Nanobody mutants against an ABM domain-containing protein

The target, an ABM domain-containing protein from Alphaproteobacteria: MSEHVHLIARLVPRVGQELALAQAMTSITPAVRGEPGCLAYTAHESRERPGTIVMYEVWESQAALDIHADGPNFRALAARFDELLGEPLAIELLHKIA

The starting nanobody (VHH): EVQLVESGGRLVRTGGSLRLSCAASGYTDNPYAMGWFRQAPGKEREVVAAILVRFNVPWYADSVKGRFTISRDNAKNTVYLQMNSLKPEDTAVYYCARSDRLGFGWVRPENYDYWGQGTQVTVSS

Modelled complex:
Amino acid sequence: MSEHVHLIARLVPRVGQELALAQAMTSITPAVRGEPGCLAYTAHESRERPGTIVMYEVWESQAALDIHADGPNFRALAARFDELLGEPLAIELLHKIA
Amino acid sequence: EVQLVESGGRLVRTGGSLRLSCAASGYTDNPYAMGWFRQAPGKEREVVAAILVRFNVPWYADSVKGRFTISRDNAKNTVYLQMNSLKPEDTAVYYCARSDRLGFGWVRPENYDYWGQGTQVTVSS
Repeated sequence: MSEHVHLIARLVPRVGQELALAQAMTSITPAVRGEPGCLAYTAHESRERPGTIVMYEVWESQAALDIHADGPNFRALAARFDELLGEPLAIELLHKIA
Repeated sequence: EVQLVESGGRLVRTGGSLRLSCAASGYTDNPYAMGWFRQAPGKEREVVAAILVRFNVPWYADSVKGRFTISRDNAKNTVYLQMNSLKPEDTAVYYCARSDRLGFGWVRPENYDYWGQGTQVTVSS
């Protein structure tokens, strides 16, 4: 049985791109939520680092996440990372404990 | 045991192009990141380009953006660095590296576990 994949993604905007990053994440969210195997896809703005976006994501399996990572929604977003991000995309995989 | 072998470094003229290859062997499943780093004489090793493997997301040092492209073979085990519009400042030993660590900082050399022996790139005027 495949376990669900839980992760956090942190997106730190390039100076001056804070609004553009927030708009990009808000815009993509409905499409990603409709992808096969997407169980949660929720964007948050950090209260401690204004403008920084933190995603909490849950995918049905590693295969579903891999399909998303190669899919058109993520690829279109990733093509804008050089414009939008001031730090590398940061991913942390999580193990659910409760 | 993971081994990384770089190839493709040579002497090229300013404005030229070069592609570096990094072949991985041994145990190769599921790296978190692969990267190209460089070290010029008397300088510290610095990131040139790195890729977050499962997401196929690259990151580039500002000094090489628009000129260098990191890519990987979907069959895995090989990472490339396409270097265009080369400048004398790009002269260095280039190292391929692999990180199996979870989390953040995948563009920092201290977070890389495996390193190749390096390939020399020299850019003449």

The target site combines a helical face bearing Leu65, Phe74 and Phe81, a loop from Glu87 to Leu89, and the strand that follows through Leu93. The nanobody meets it mainly with its CDR2 and CDR3 loops. All structures and binding effects here are computed, and none is measured.

Numbering runs sequentially along each chain, without an antibody scheme. Edits are always to the nanobody, and each mutant is compared with the parent sequence, the best design so far.

Q: What happens with arginine 54 to tyrosine and glycine 103 to arginine? Arg54 rests on target Gln62 and forms a salt bridge with target Asp66, while Gly103 grazes target Ile91.

A: Predicted affinity decreases, and no reliable bound arrangement emerges. A long, charged side chain may not fit where glycine sits beside the strand, though the edits are not tested separately.

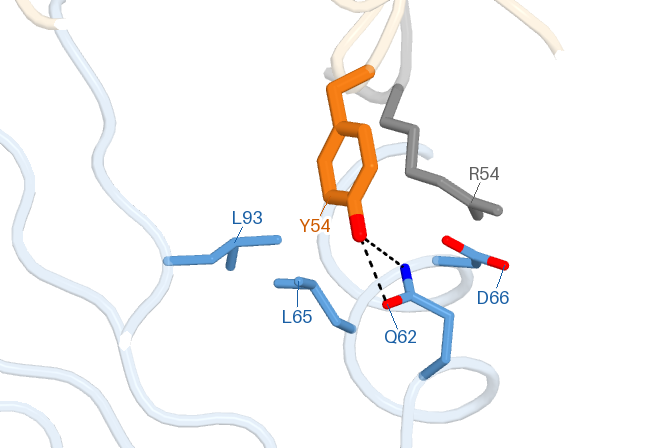
Arginine 54 to tyrosine, with the old side chain gray, the new one orange, and target Gln62, Leu65, Asp66 and Leu93 blue. Dashes in these pictures mark polar contacts in a single prediction; only those that persist from model to model count as bonds in the text.

Q: What about leucine 52 to tryptophan, phenylalanine 55 to isoleucine and tryptophan 106 to tyrosine? Leu52 brushes target Leu89 and Ile91, and Phe55 nestles among target Leu65, Phe74 and Ile91. Trp106 lies on target Pro88 and hydrogen-bonds to the target's Leu89 backbone.

A: The combination is expected to hurt badly. The mutant cannot be placed with confidence, perhaps because reshaping these side chains together spoils the hydrophobic fit.

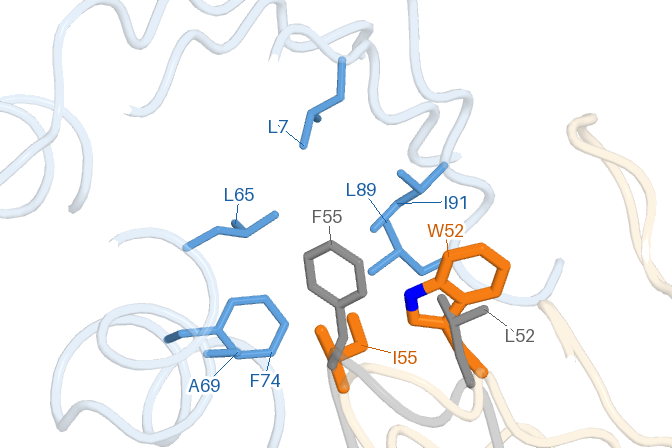
Phenylalanine 55 to isoleucine and leucine 52 to tryptophan, near target Leu65, Phe74, Leu89 and Ile91.

Q: How do phenylalanine 55 to leucine and leucine 102 to valine fare? Phe55 occupies the hydrophobic patch around target Phe74, whereas Leu102 only skims target Leu93.

A: Predicted affinity decreases sharply, leaving the binding geometry uncertain. The lost ring is the likelier cause, since leucine is hydrophobic but lacks phenylalanine's broad, flat surface.

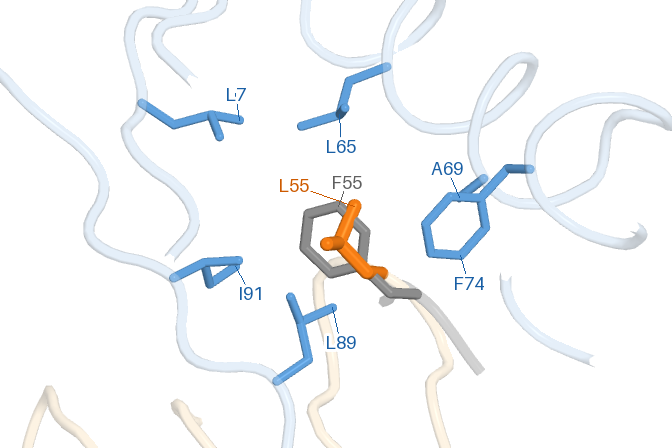
Phenylalanine 55 to leucine, among target Leu7, Leu65, Phe74 and Ile91.

Q: What follows from leucine 52 to aspartate and phenylalanine 104 to threonine? Leu52 lightly contacts target Leu89 and Ile91, and Phe104 leans on target Arg10, Ala90 and Glu92.

A: The pair is expected to hurt, and gives no dependable complex. Aspartate's charge may be costly beside nonpolar side chains, which cannot replace the water it sheds.

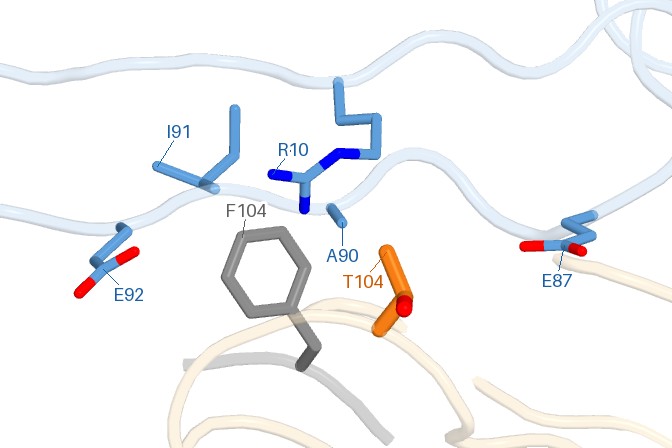
Phenylalanine 104 to threonine, beside target Arg10, Ala90 and Glu92.

Q: What do valine 57 to methionine and tryptophan 59 to glutamate do? Val57 touches target Phe74, Phe81 and Leu89, and Trp59 covers target Glu87 and Pro88.

A: There is a large decrease in predicted affinity, and the new contacts are unresolved. Methionine may be too long for valine's space, and glutamate would replace an aromatic surface with a negative charge near target Glu87.

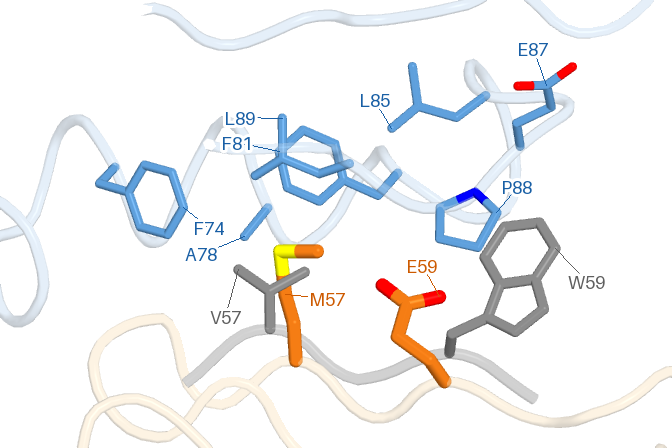
Valine 57 to methionine and tryptophan 59 to glutamate, with target Phe74, Phe81, Glu87 and Pro88.

Q: What about arginine 54 to tyrosine with phenylalanine 104 to serine? Arg54 meets target Gln62 and Asp66, and Phe104 meets target Arg10, Ala90 and Glu92.

A: Predicted affinity increases greatly, and this mutant becomes the parent sequence. Tyr54 lies against target Gln62 and Leu93, while Ser104 just reaches target Pro88 and Ala90. Nanobody Phe55 adds contact with target Leu7, and Gly103 gains a backbone hydrogen bond with target Ile91, although Val57 and Trp59 lose some contact with the target loop. A smaller residue at 104 may let CDR3 settle against the strand, but either edit could contribute.

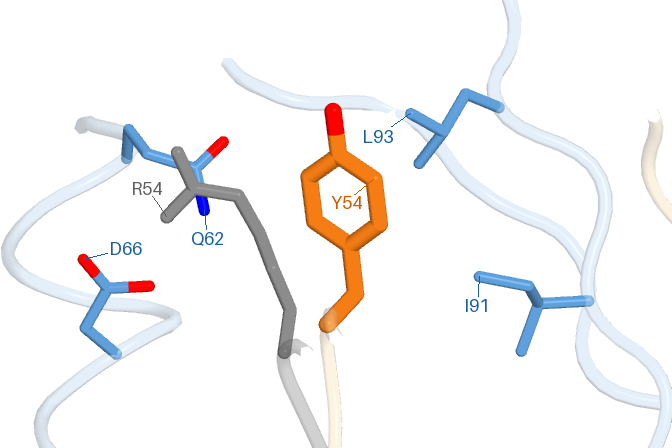
Arginine 54 to tyrosine, near target Gln62, Asp66, Ile91 and Leu93.

Q: How do phenylalanine 55 to arginine and valine 57 to alanine compare? Phe55 now contacts target Leu7, Leu65, Phe74 and Ile91, and Val57 touches target Phe74 and Phe81.

A: They are expected to hurt severely, with no convincing placement on the target. Arginine probably brings charge into the hydrophobic patch, while alanine may leave a gap beside it.

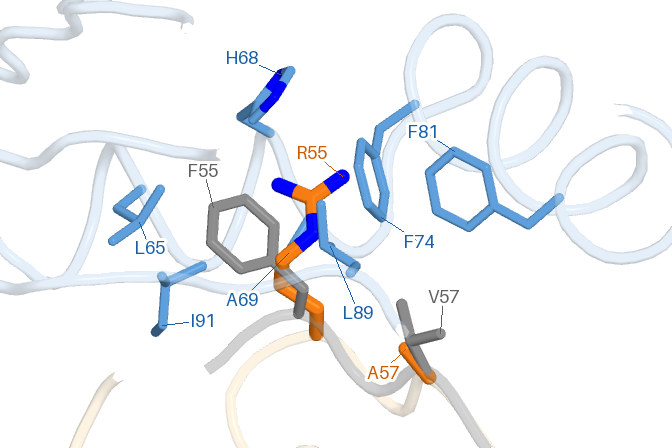
Phenylalanine 55 to arginine and valine 57 to alanine, laid onto the parent's pose, with target Leu65, Phe74, Phe81 and Ile91.

Q: What comes of leucine 52 to valine and tyrosine 54 to tryptophan? Leu52 sits against target Leu89 and Ile91, and Tyr54 against target Gln62 and Leu93.

A: Predicted affinity decreases steeply. Without a trustworthy structure the reason is tentative, but valine may be too short to press against the strand and tryptophan too wide for tyrosine's place.

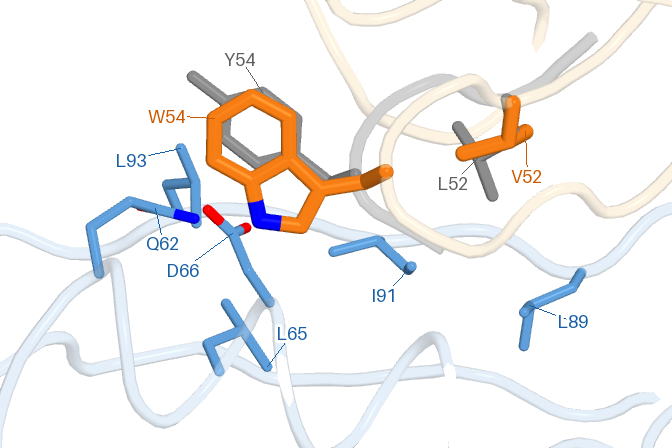
Tyrosine 54 to tryptophan and leucine 52 to valine, with target Gln62, Leu89, Ile91 and Leu93.

Q: What happens with aspartate 29 to serine, tyrosine 54 to arginine and leucine 102 to proline? Asp29 has no lasting target contact, Tyr54 touches target Gln62 and Leu93, and Leu102 rests on target Ile91 and Glu92.

A: The set is expected to help, and all three edits enter the parent sequence. Arg54 hydrogen-bonds to target Gln62 and lies along target Leu65 and Leu93. Pro102 grazes target Ile91, and Ser29 still has no steady partner. Nanobody Ser104 settles on target Pro88, but Gly103 loses its backbone bond, and Leu52 and Phe55 lose some packing. These mixed changes do not clearly explain the gain, though proline may usefully stiffen CDR3.

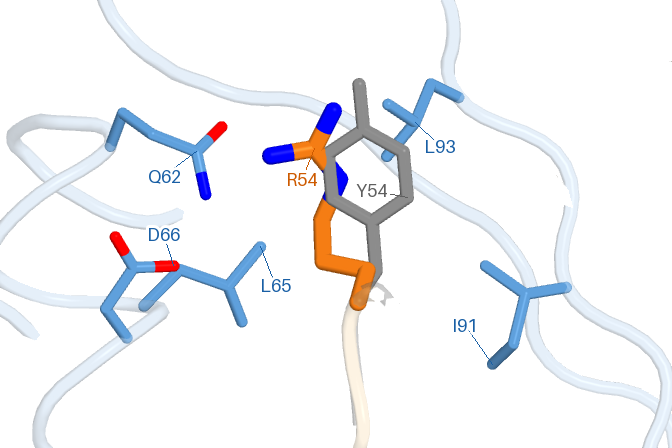
Tyrosine 54 to arginine, beside target Gln62, Leu65, Asp66 and Leu93.

Q: What do serine 104 to arginine and tryptophan 106 to glutamine do? Both old residues touch target Pro88, and Trp106 hydrogen-bonds to the target's Leu89 backbone.

A: Predicted affinity decreases greatly. Gln106 keeps tryptophan's partners, but Arg104 comes close to target Arg49. Nanobody Lys65 loses its salt bridge with target Asp82 and approaches target Arg14. Repulsion between positive charges is a plausible cause, along with the smaller surface at 106.

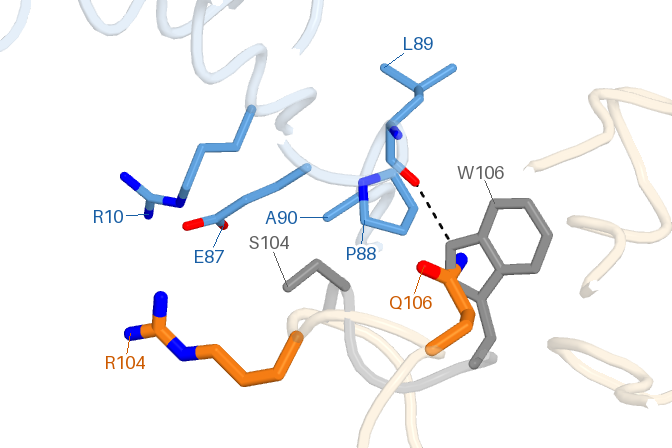
Tryptophan 106 to glutamine and serine 104 to arginine, with target Arg10, Glu87, Pro88 and Leu89.

Q: What about tyrosine 32 to arginine and leucine 52 to tryptophan? Tyr32, in CDR1, lies on target Ile91 and hydrogen-bonds to its backbone, while Leu52 contacts target Leu89.

A: This pair is expected to hurt badly, and yields no reliable complex. Tryptophan at 52 again accompanies a large loss, which suggests crowding, though removing Tyr32 may matter as much.

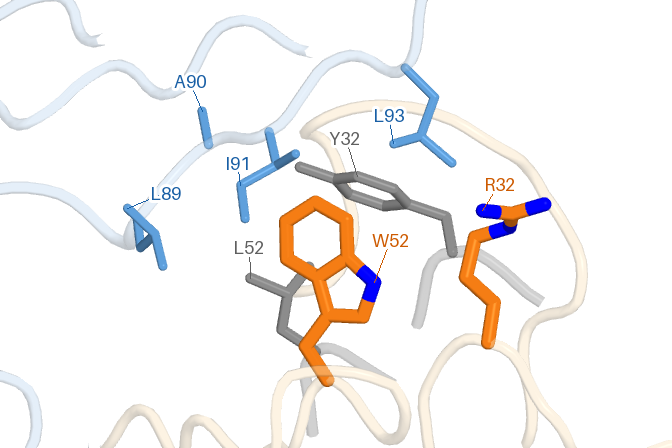
Leucine 52 to tryptophan and tyrosine 32 to arginine, near target Leu89, Ile91 and Leu93.

Q: What follows from leucine 52 to asparagine, glycine 103 to asparagine and tryptophan 106 to phenylalanine? Leu52 meets target Leu89, and Gly103 brushes target Leu89 through Ile91. Trp106 covers target Pro88 and hydrogen-bonds to the target's Leu89 backbone.

A: A steep decrease in predicted affinity follows, with no clear bound structure. Phenylalanine lacks tryptophan's ring NH and cannot donate its hydrogen bond, and asparagine at 103 may crowd the strand.

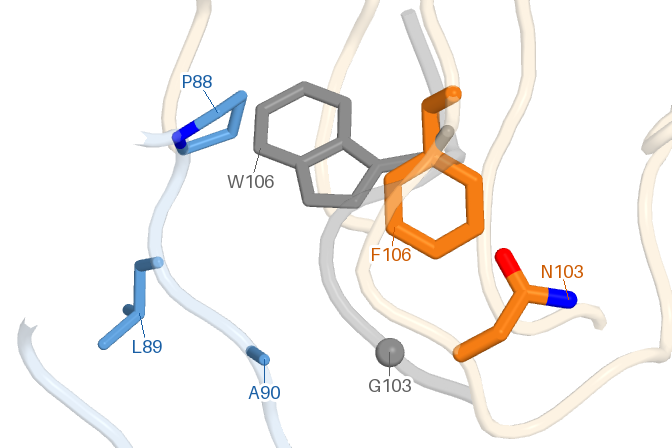
Tryptophan 106 to phenylalanine and glycine 103 to asparagine, laid onto the parent's pose, with target Pro88, Leu89 and Ala90.

Q: How does a mutant with leucine 52 to phenylalanine, glycine 103 to alanine and valine 107 to glutamate fare? Leu52 touches target Leu89, Gly103 skims target Leu89 through Ile91, and Val107 rests on target Pro88.

A: Its predicted affinity decreases sharply, and its position on the target is uncertain. Added bulk at 52 and 103 could hold the nanobody away from the strand.

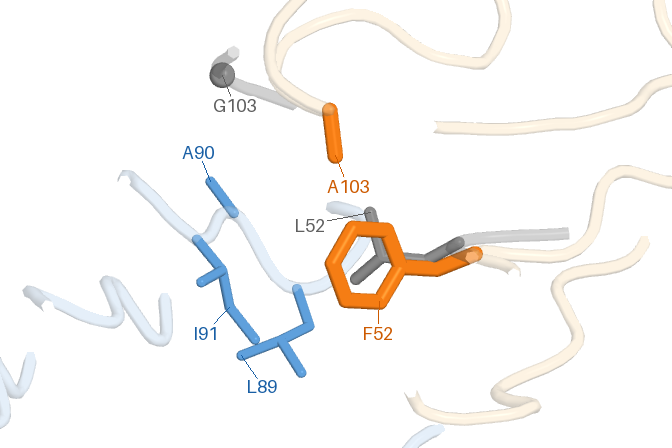
Leucine 52 to phenylalanine and glycine 103 to alanine, beside target Leu89, Ala90 and Ile91.

Q: What do arginine 54 to glutamine and proline 102 to valine do? Arg54 hydrogen-bonds to target Gln62 and lies along target Leu65 and Leu93, while Pro102 grazes target Ile91.

A: Together they are expected to hurt. Gln54 trades arginine's contacts for a hydrogen bond to target Asp66, and nanobody Ser104 loses its packing against target Pro88. Val102 leans on target Ile91, and both it and Gly103 gain backbone hydrogen bonds to that residue. The lost packing, or the loss of proline's rigidity, may outweigh the added bonds.

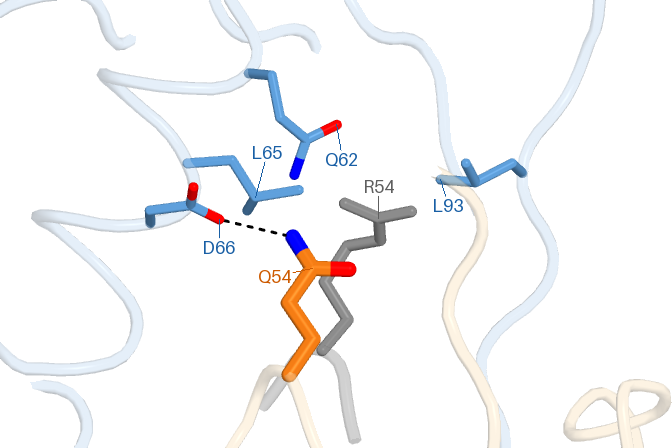
Arginine 54 to glutamine, near target Gln62, Leu65, Asp66 and Leu93.

Q: What about tyrosine 32 to phenylalanine, leucine 52 to valine and proline 102 to glutamate? Tyr32 rests on target Ile91 and hydrogen-bonds to its backbone, Leu52 contacts target Leu89, and Pro102 skims target Ile91.

A: Predicted affinity decreases greatly. Phe32 and Val52 only brush target Ile91. Glu102 lies on target Leu93 and hydrogen-bonds to its backbone, while nanobody Arg54 leaves that leucine for a salt bridge with target Asp66. The new polar contacts seem not to repay the looser fit at 32 and 52.

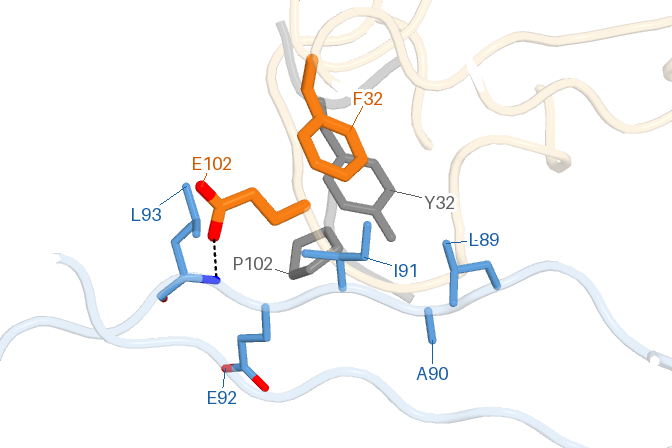
Proline 102 to glutamate and tyrosine 32 to phenylalanine, with target Leu89 through Leu93.

Q: How do tyrosine 32 to phenylalanine and valine 107 to glutamate compare? Tyr32 holds target Ile91 through packing and a hydrogen bond, and Val107 sits on target Pro88.

A: This mutant is expected to hurt. Glu107 keeps valine's contact, but Phe32 again makes only glancing contact with target Ile91. Nanobody Trp59 spreads over target Leu85 through Glu87, while Arg54 and Ser104 lose contacts. Both phenylalanine mutants suggest that tyrosine's hydroxyl anchors its ring against the strand, though neither isolates that edit.

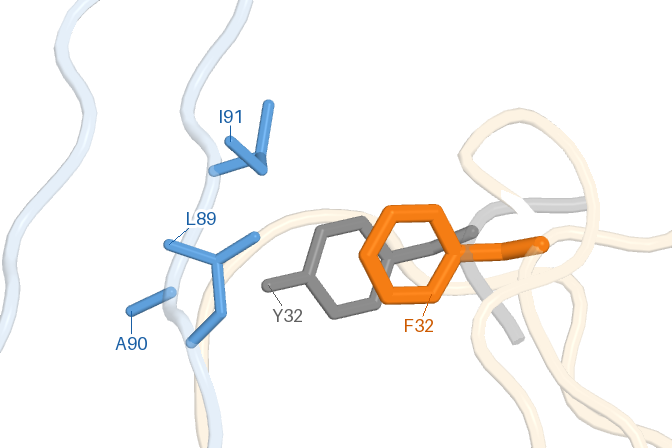
Tyrosine 32 to phenylalanine, beside target Leu89, Ala90 and Ile91.

Q: What happens with leucine 52 to glutamine and arginine 54 to tyrosine? Leu52 touches target Leu89, and Arg54 meets target Gln62, Leu65 and Leu93.

A: Predicted affinity increases, and both edits join the parent sequence. Gln52 rests on target Ile91, Tyr54 covers target Ile91 and Leu93, and nanobody Phe55 regains contact with target Leu7. Glutamine may offer reach without a bulky ring or a charge, while tyrosine presents a flat face to the strand's hydrophobic side chains. Their contributions cannot be separated.

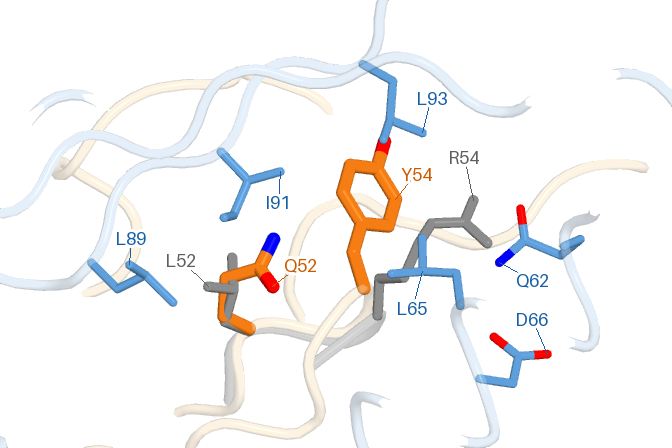
Arginine 54 to tyrosine and leucine 52 to glutamine, with target Gln62, Leu89, Ile91 and Leu93.

This last mutant is the best design overall, with a predicted affinity far above that of the starting nanobody. It carries aspartate 29 to serine, leucine 52 to glutamine, arginine 54 to tyrosine, leucine 102 to proline and phenylalanine 104 to serine.

Its sequence: EVQLVESGGRLVRTGGSLRLSCAASGYTSNPYAMGWFRQAPGKEREVVAAIQVYFNVPWYADSVKGRFTISRDNAKNTVYLQMNSLKPEDTAVYYCARSDRPGSGWVRPENYDYWGQGTQVTVSS

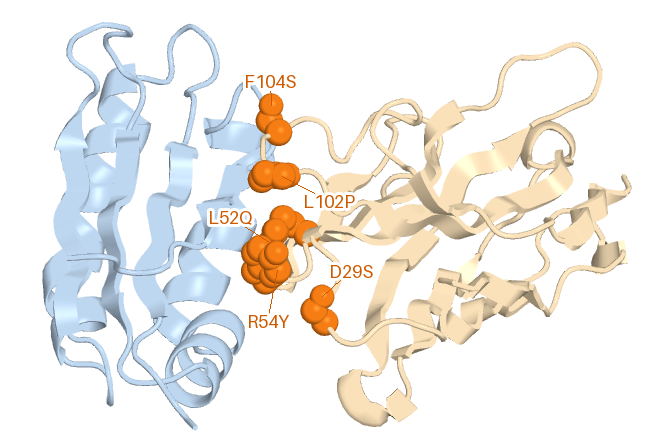
The whole final complex, with the target pale blue, the nanobody pale orange, and side chains that differ from the start as orange spheres.

Against this target, the predictions favor a hydrophobic center in CDR2, with Phe55 among target Leu7, Leu65, Phe74 and Ile91, and Val57 against target Phe74, Phe81 and Leu89. Nanobody Trp59, Trp106 and Val107 surround target Pro88. At 32 and 106 they favor rings that also donate hydrogen bonds, tyrosine to the target's Ile91 backbone and tryptophan to its Leu89 backbone. The best design also keeps the backbone bonds from Phe55 and Asn56 to target Arg75, and the salt bridge from nanobody Lys65 to target Asp82.

Around that center, the predictions favor glutamine at 52 paired with tyrosine at 54, proline at 102, glycine at 103, and a small serine at 104, which hydrogen-bonds to target Glu87 in the best design. They disfavor mutants that lose the ring at 55, put rings or short side chains at 52, add any side chain at 103, or bring like charges together at 59 or 104. Because every mutant combines edits, each preference at a single position remains an inference.